# Shaping an antibody interface against a Bacteroidota anti-sigma factor

The target is an anti-sigma factor from Bacteroidota, possibly a single domain of the full protein. The site lies on its N-terminal helices, where hydrophobic side chains sit among charged ones. The binder is an antibody Fv.

Target sequence: MKEDYIYIIEEYLNNNLSSNERTKVEQLLKTDKDFSNKLYLTKDLNEKLSNRKTREFYLNLKKMSQT

Starting design: VH: EVQLVESGGGLVQPGGSLRLSCAASGFTINNYWIHWVRQAPGKGLEWIGEIIPDKDKINVHEKFKDRFTISVDKAKNSAYLQMNSLRAEDTAVYYCTRSGGGIALRGALDVWGQGTLVTVSS VL: DIQLTQSPSSLSASVGDRVTITCRASESIEKIIIDLLQWYQQKPGKAPKLLIYAADHLQSGVPSRFSGSGSGTDFTLTISSLQPEDFATYYCQQSYSGITFGQGTKLEIK

Here is the predicted structure of the unmutated complex.
């Protein structure tokens, strides 16, 4: 379940969902607090990791979710 | 090139046993789920079971649990279907096929072997 | 097991026709927001070929005249302009709970 949420969130943030799936995610964001909190956290972490990645590239061979 | 190749089919008497092999090339089977699916002549597709090599987990449909087992040899990049106590109704083309494990790719059988024929006849 | 019922069991159509095939599941096959429904094409003597996964995602290398739609229990495969090479049997398949296939739809081209 939680691993499945992470997959869906990453596909949403990367614009990889179908139009129907994107609509379902946007409704889920309104009705499922845990899902919305995970999406917000993932988005925030991705933004901060990308910024630090520019400055601290060498440390982070873990491409934990680099784009 | 991503490929699956089945082998080991043939003619077998009722009550006999047969071991089918599924050799993978162009990808590492540990990163995918491997499935066995059969098709009797002129009939539809029937799922037998799956192996999830990364988790050492095997799921065989209740219909086959007592007679069929699935295994993997990671070193040979191969999966196997052991069939015991064979019956005439087990006559079919047997396919191995793969899927990813993620929610959207789970059970999406994107690469199939050519199939191997098993004939169970007196 | 989740049962999948395809309709029709067979049909004949002409090159250029729009063809629809339906698949009904005995219970919902939606997990979170993803419908776990696939479509396959199988030609005589050949292994099945994946066309559509997750109800409406087109598999790489599959012509864009193929599309999937539906959600929950009711799904449709559409071929927008039938080609001679589309003569085949089509199967739906669910992966929500184990794997089951529909009984197949044989498409004959006039």
């Amino acid at each position: 379940m939680k691993e499945d949420y992470i997959y869906i969130i990453e596909e949403y943030l990367n614009n990889n969902l179908s139009s129907n799936e994107r609509t379902k995610v946007e409704q889920l964001l309104k009705t499922d607090k845990d899902f919305s909190n995970k999406l917000y956290l993932t988005k925030d972490l991705n933004e901060k990791l990308s910024n630090r990645k520019t400055r601290e590239f060498y440390l982070n061979l873990k491409k934990m979710s680099q784009t | 090139e991503v490929q699956l190749v089945e082998s080991g089919g043939g003619l077998v008497q009722p009550g006999g046993s047969l071991r089918l092999s599924c050799a993978a090339s162009g990808f590492t089977i540990n990163n995918y789920w491997i499935h066995w699916v059969r098709q009797a002549p002129g009939k539809g597709l029937e799922w037998i079971g799956e192996i999830i090599p990364d988790k050492d987990k095997i799921n065989v449909h209740e219909k086959f649990k007592d007679r069929f087992t699935i295994s993997v040899d990671k070193a040979k990049n191969s999966a196997y279907l052991q069939m015991n106590s064979l019956r005439a109704e087990d006559t079919a083309v047997y396919y191995c096929t793969r899927s990813g494990g993620g929610i959207a790719l789970r059970g999406a059988l994107d690469v199939w072997g050519q199939g191997t024929l098993v004939t169970v006849s007196s | 097991d989740i049962q999948l019922t395809q309709s029709p069991s067979s049909l004949s159509a002409s090159v250029g026709d729009r063809v629809t095939i339906t698949c009904r599941a005995s219970e919902s096959i939606e997990k979170i927001i993803i419908d776990l429904l696939q479509w396959y094409q199988q030609k005589p003597g050949k292994a099945p070929k994946l066309l559509i996964y997750a109800a409406d995602h087109l598999q790489s290398g599959v012509p864009s005249r193929f599309s999937g739609s539906g959600s929950g229990t009711d799904f449709t495969l559409t071929i927008s302009s039938l080609q001679p090479e589309d003569f085949a049997t089509y199967y739906c398949q669910q992966s929500y709970s184990g794997i089951t296939f529909g009984q197949g739809t044989k498409l004959e081209i006039k």

Nothing here was measured: all structures and outcomes come from computational prediction. Numbering runs sequentially along each chain, following no antibody scheme. H: and L: mark heavy- and light-chain residues, and unprefixed residues are the target's.

Initially, CDR-H3 lies against Asp4, Tyr7 and Ile8. CDR-L1 stretches from Met1 to Val25 and forms salt bridges with Lys24, while CDR-L2 hydrogen-bonds to Ser18 and Glu21. Each round is compared with the working design, the best so far.

## The CDR-H3 tip and its light-chain neighbours

Round 1 makes H:Ala104→Leu + L:Ile32→Val. The alanine rests on Tyr7, and the isoleucine contacts Met1, Asp4, Tyr5 and Ile8. The variant ranks far better and becomes the working design. H:Leu104 reaches Glu11, L:Val32 keeps Tyr5 and Ile8, and L:His57 gains Leu17. Leucine's longer reach and valine's smaller bulk may both improve the fit, but their contributions cannot be separated.

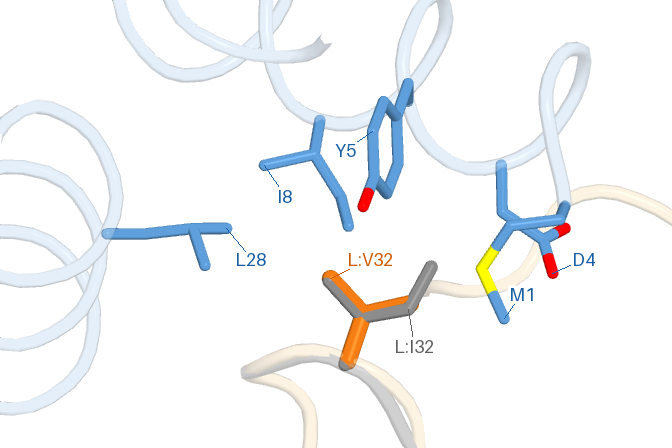
L:Ile32→Val near Met1, Asp4, Tyr5 and Ile8, with the old side chain gray, the new one orange and target residues blue. Here and below, any dashes link polar atoms that lie close in one sampled model; the text counts only contacts that most of the models share.

Round 2 tests H:Gly102→Arg, at a position that only grazes Tyr7. The change is predicted to boost binding and is kept. The arginine forms a salt bridge with Glu11, the likely source of the gain. H:Leu104 also picks up Asn16 and L:Lys31 meets Asp4, while L:Ile34 eases away from Ile8 and Glu21.

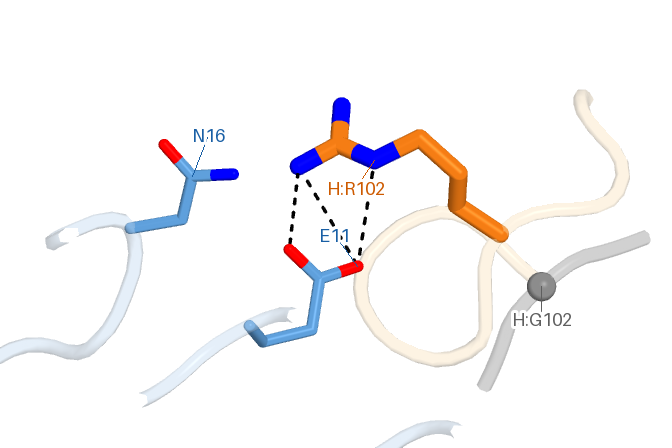
H:Gly102→Arg beside Glu11 and Asn16, with the old binder superposed on the new pose.

## CDR-H2 and the middle of CDR-L1

Round 3 combines H:Lys57→Glu + L:Ile33→Val. The lysine has no lasting target contact, whereas the isoleucine nestles among Ile8, Glu21, Lys24 and Val25. The variant ranks about the same, so the working design stands. H:Glu57 stays off the interface, and L:Val33 retains Lys24 and Val25, apparently enough at this position.

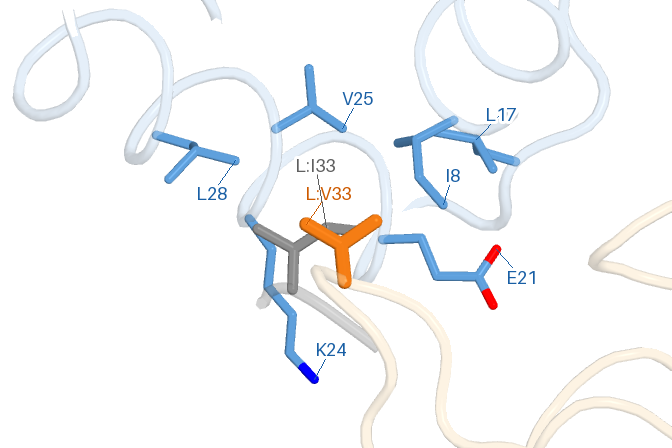
L:Ile33→Val among Ile8, Glu21, Lys24 and Val25.

Round 4 tries H:Ile52→Asp + L:Lys31→Arg + L:Ile33→Val. H:Ile52 is clear of the target, L:Lys31 leans on Asp4, and L:Ile33 sits as before. Predicted binding is essentially unchanged, and the changes are set aside. H:Asp52 finds no partner, L:Val33 holds Ile8, Lys24 and Val25, and L:Arg31 touches Met1 and forms a salt bridge with Asp4. A new salt bridge does not guarantee a net gain.

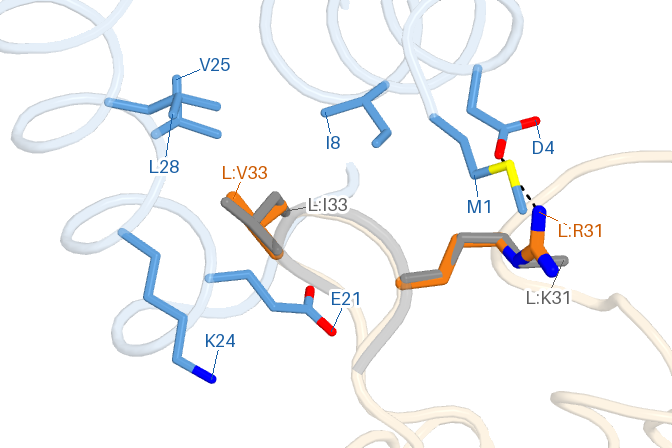
L:Lys31→Arg + L:Ile33→Val with Met1, Asp4, Ile8, Lys24 and Val25.

## The faces around Ile8, Glu11 and Lys24

Round 5 makes H:Arg102→Gly + H:Leu104→Pro + L:Val32→Ile. The arginine pairs with Glu11, the leucine covers Glu11, Asn16 and Leu17, and the valine meets Met1, Tyr5 and Ile8. This variant is expected to be a much weaker binder and is dropped. The pose shifts: H:Gly102 merely brushes Asp4, H:Pro104 sits on Tyr7, and L:Ile32 trades Met1 for Asp4. Losing the hold on the Glu11–Leu17 region probably outweighs a new salt bridge from L:Lys31 to Asp4.

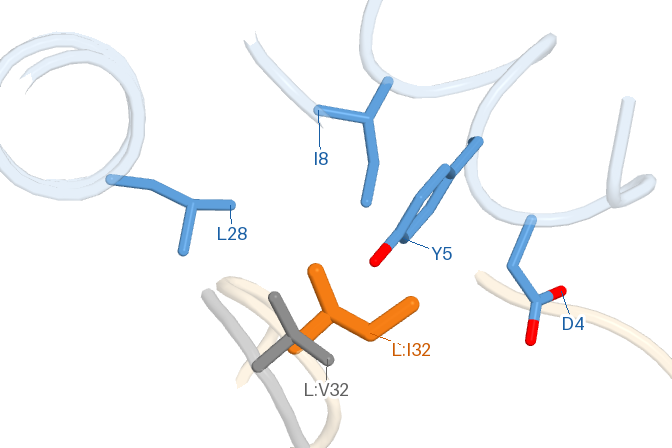
L:Val32→Ile near Asp4, Tyr5 and Ile8, with the old binder superposed on the new pose.

Round 6 introduces H:Ile103→Met + L:Ile33→Ser + L:Asp35→Gln. H:Ile103 lies across Asp4, Tyr7 and Ile8, L:Ile33 spans Ile8 to Val25, and L:Asp35 pairs with Lys24. The combination ranks far worse and is discarded. The model cannot place the binder reliably, so the new contacts are unknown. Replacing branched hydrophobic residues while removing a charge may strip away too much at once.

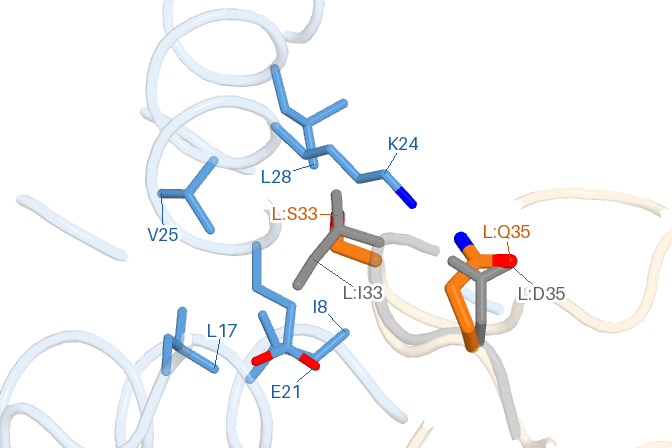
L:Ile33→Ser + L:Asp35→Gln near Ile8, Glu21, Lys24 and Val25, with the variant superposed on the earlier design's pose.

Round 7 installs aromatic rings through H:Leu104→Phe + L:Val32→Tyr + L:Ala54→Tyr. The leucine faces Glu11, Asn16 and Leu17, the valine faces Met1, Tyr5 and Ile8, and the alanine skims Glu21. The set is predicted to impair binding severely and is not kept. No dependable pose emerges. Crowding is plausible, though no single ring can be blamed.

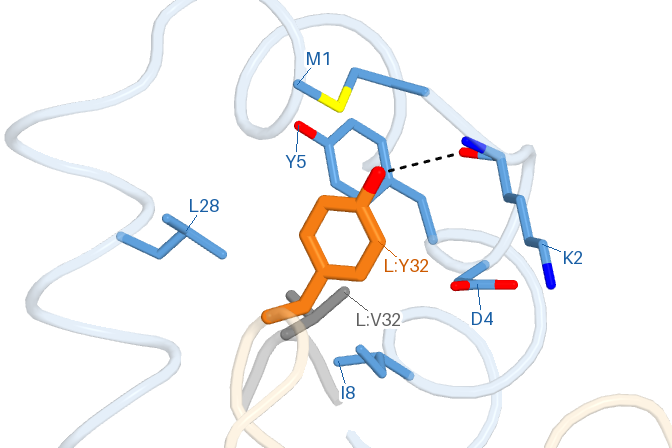
L:Val32→Tyr near Met1, Asp4, Tyr5 and Ile8.

Round 8 makes H:Arg102→Phe alone, replacing the partner of Glu11. The variant ranks far worse, and the arginine stays. Phenylalanine settles on Tyr7, and H:Leu104 also moves there, leaving Glu11 and Asn16. Since both glycine and phenylalanine fare worse than arginine, the position seems to need a charge that reaches Glu11, which bulk cannot replace.

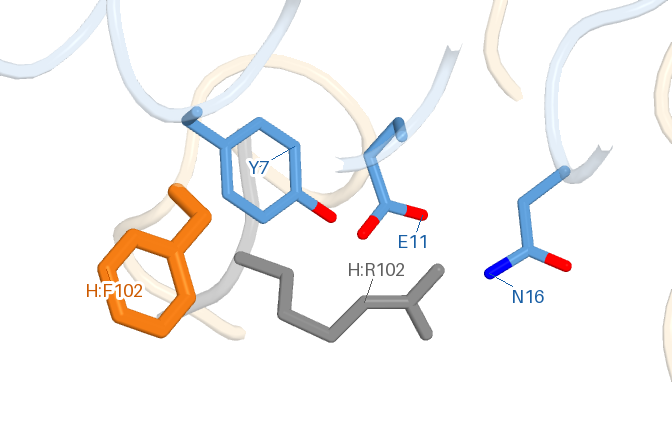
H:Arg102→Phe with Tyr7, Glu11 and Asn16.

Round 9 pairs L:Asp35→Tyr + L:Ala54→Lys. The aspartate forms a salt bridge with Lys24, and the alanine lightly touches Glu21. Predicted binding is greatly diminished, and neither change is retained. The binder's placement is again uncertain. Tyrosine cannot supply the negative charge that Lys24 attracts, and either larger side chain may lack room.

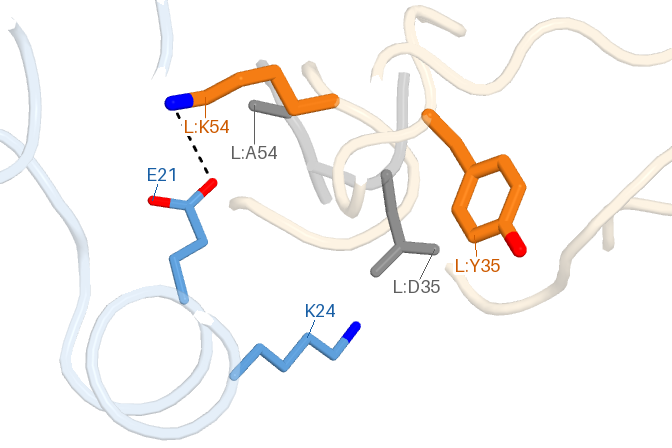
L:Ala54→Lys + L:Asp35→Tyr beside Glu21 and Lys24.

Round 10 tests H:Leu104→Pro + L:Ile33→Leu + L:Asp56→Glu. H:Leu104 covers the Glu11–Leu17 region, L:Ile33 spans Ile8 to Val25, and L:Asp56 hydrogen-bonds to Ser18, close to the like-charged Glu21. A much weaker binder is expected, so the working design holds. In a shifted pose, L:Leu33 extends to Tyr5 and Leu28, and L:Glu56 keeps Ser18 but presses against Glu21. H:Pro104 lies on Tyr7, the Glu11 salt bridge breaks, and H:Ile103 leaves Asp4 and Tyr7. Proline may distort the loop, although it is never tested alone.

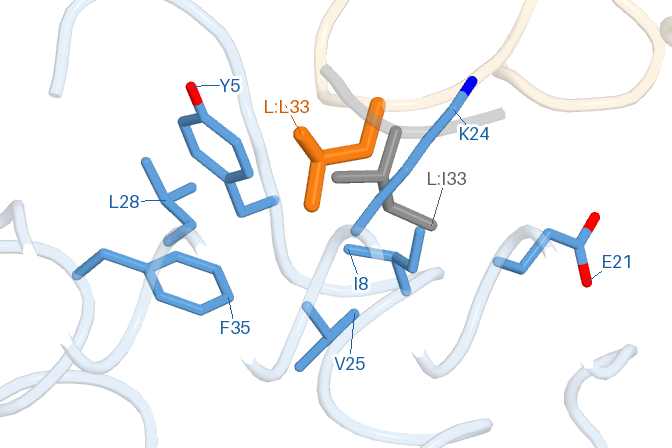
L:Ile33→Leu among Tyr5, Ile8, Lys24, Val25 and Leu28.

## CDR-L1 at the target's N-terminus

Round 11 makes L:Lys31→Arg + L:Ile33→Val + L:Leu36→Tyr. The lysine touches Asp4, the isoleucine contacts Ile8, Glu21, Lys24 and Val25, and the leucine has no consistent partner. Together the changes are predicted to improve binding, and this becomes the working design. L:Arg31 meets Met1 and forms salt bridges with Glu3 and Asp4, L:Val33 keeps all but Glu21, and L:Tyr36 grazes Asp4. Round 4 shared the first two changes without a gain, so the tyrosine may help position the loop, or that round's H:Asp52 may have masked a benefit.

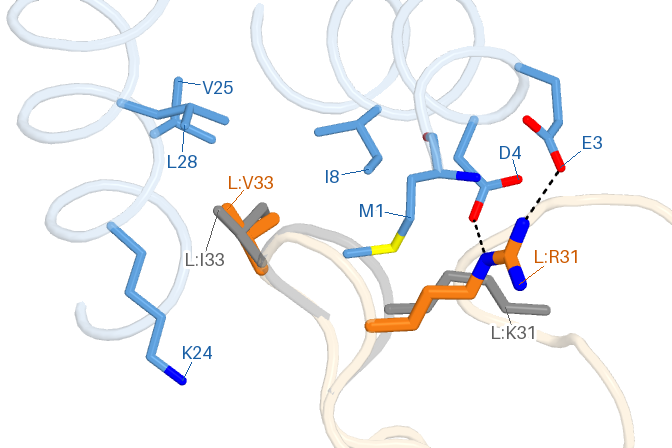
L:Lys31→Arg + L:Ile33→Val with Met1, Glu3, Asp4, Ile8, Lys24 and Val25.

Round 12 tries L:Arg31→Trp + L:Val33→Ile. The arginine engages Met1, Glu3 and Asp4, and the valine touches Ile8, Lys24 and Val25. The pair ranks far worse and is rejected. L:Trp31 lies against Met1, Asp4 and Ile8 without salt bridges, while L:Ile33 adds Leu17 and Glu21. H:Ile103 moves from Asp4 and Ile8 to Glu11. Isoleucine served at L:33 in earlier working designs, so the bulky, uncharged tryptophan is the likelier cause.

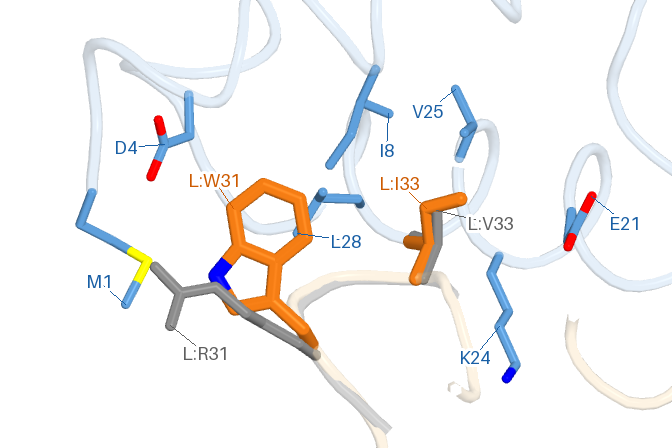
L:Arg31→Trp + L:Val33→Ile with Met1, Asp4, Ile8, Glu21, Lys24 and Val25.

## The flanks of CDR-H3

Round 13 makes H:Gly101→Lys + H:Leu109→Met, at positions with no regular target contact. The variant ranks about level and is not adopted. Neither new side chain engages the target, which probably explains the lack of effect.

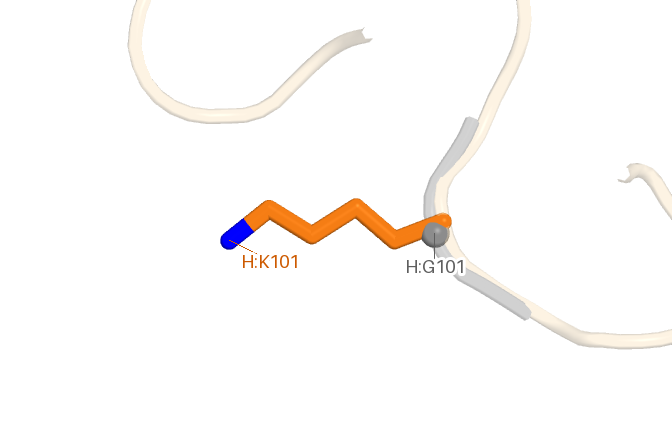
H:Gly101→Lys, with no target residue close enough to draw.

Round 14 tests H:Gly100→Ala, also away from the target. Little change in binding is predicted, and the glycine remains. The added methyl group contacts no target residue, and the loop seems to accommodate it.

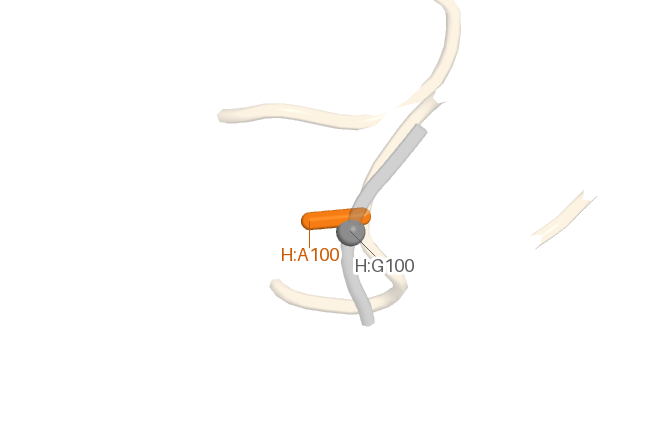
H:Gly100→Ala, with no target residue within drawing range.

## The interface centre and surrounding loops

Round 15 combines H:Ile103→Asn + L:His57→Arg. The isoleucine covers Asp4, Tyr7 and Ile8; the histidine lies against Leu17, Ser18 and Glu21, hydrogen-bonding to the last. These changes are predicted to diminish binding sharply and are dropped. L:Arg57 gains a salt bridge with Glu21 and a hydrogen bond to the Asn16 backbone, but H:Asn103 keeps only Tyr7. H:Arg102 loses Glu11, and H:Leu104 slips to Tyr7. The new polar contacts apparently cannot repay the lost packing and the dislodged CDR-H3 tip.

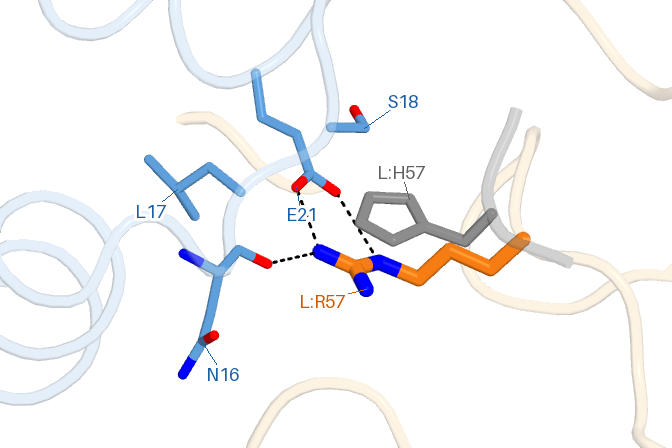
L:His57→Arg beside Asn16, Leu17, Ser18 and Glu21.

Round 16 reverses charges in CDR-H2 with H:Lys55→Glu + H:Lys57→Glu. Neither lysine engages the target. The variant is expected to bind about as well, and the working design is unchanged. The glutamates also stay clear, so their charge is probably too remote to matter.

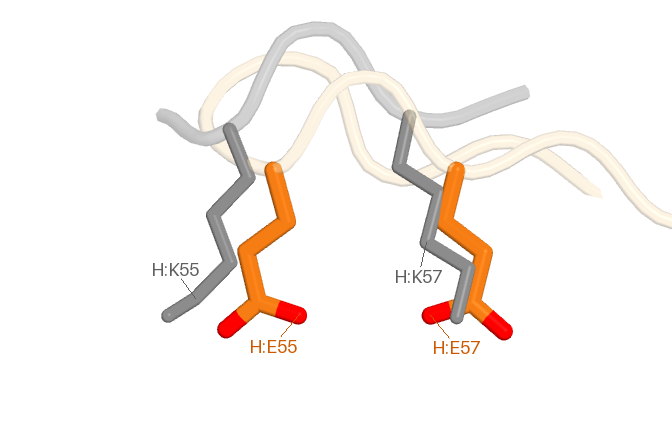
H:Lys55→Glu + H:Lys57→Glu, with no target residue near enough to show.

Round 17 makes L:Ile34→Leu + L:Tyr36→Asn + L:Asp56→Ser. The isoleucine brushes Ile8 and Glu21, the tyrosine skims Asp4, and the aspartate hydrogen-bonds to Ser18 near Glu21. The variant ranks worse and is not carried forward. L:Leu34 settles against Glu21, L:Asn36 leaves the target, L:Ser56 only grazes Ser18, and L:Val33 loses Ile8. Any relief of repulsion from Glu21 seems outweighed by the lost hydrogen bond and looser packing.

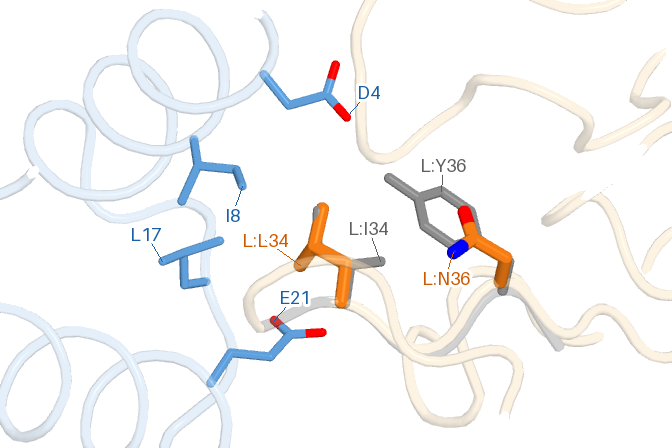
L:Ile34→Leu + L:Tyr36→Asn near Asp4, Ile8, Leu17 and Glu21.

## What this target wants from a binder

The best design comes from round 11 and carries H:Gly102→Arg + H:Ala104→Leu + L:Lys31→Arg + L:Ile32→Val + L:Ile33→Val + L:Leu36→Tyr. It ranks far better than the start, and its interface is predicted with confidence.

Final design: VH: EVQLVESGGGLVQPGGSLRLSCAASGFTINNYWIHWVRQAPGKGLEWIGEIIPDKDKINVHEKFKDRFTISVDKAKNSAYLQMNSLRAEDTAVYYCTRSGGRILLRGALDVWGQGTLVTVSS VL: DIQLTQSPSSLSASVGDRVTITCRASESIERVVIDYLQWYQQKPGKAPKLLIYAADHLQSGVPSRFSGSGSGTDFTLTISSLQPEDFATYYCQQSYSGITFGQGTKLEIK

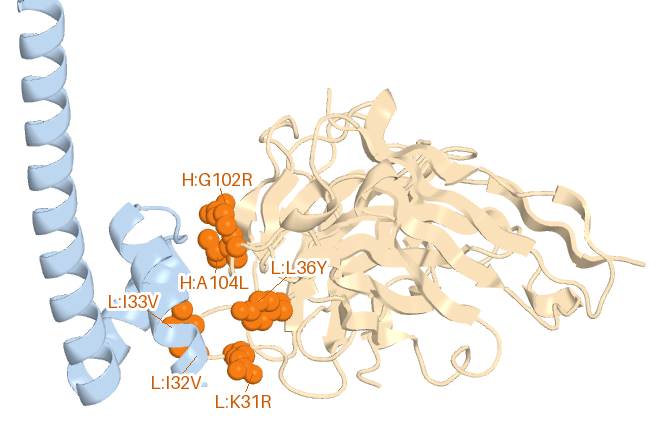
The final complex, with the target pale blue, the binder pale orange and side chains that differ from the start shown as orange spheres.

The predictions favor a compact aliphatic centre. H:Ile103, L:Val32 and L:Val33 surround Ile8 and extend to Tyr5, Tyr7 and Val25, while H:Leu104 covers Glu11, Asn16 and Leu17. Either valine or isoleucine fits at L:33.

Around that centre, they favor complementary charges. H:Arg102 opposite Glu11 has the clearest support, because it was tested alone. L:Arg31 meets Glu3 and Asp4, while L:Glu30 and L:Asp35 pair with Lys24, aided by a hydrogen bond from framework L:Ser71. L:Asp56 and L:His57 supply hydrogen bonds to Ser18 and Glu21. L:Tyr36 is worth keeping, though its role is unresolved.

The predictions disfavor aromatic replacements for either arginine and changes that pull CDR-H3 away from Glu11. On the weaker evidence of combined changes, they also discourage proline at H:104, polar residues or large rings in the aliphatic centre, and loss of the charge at L:35. The changes tried in CDR-H2 and on the flanks of CDR-H3 offer no predicted gain.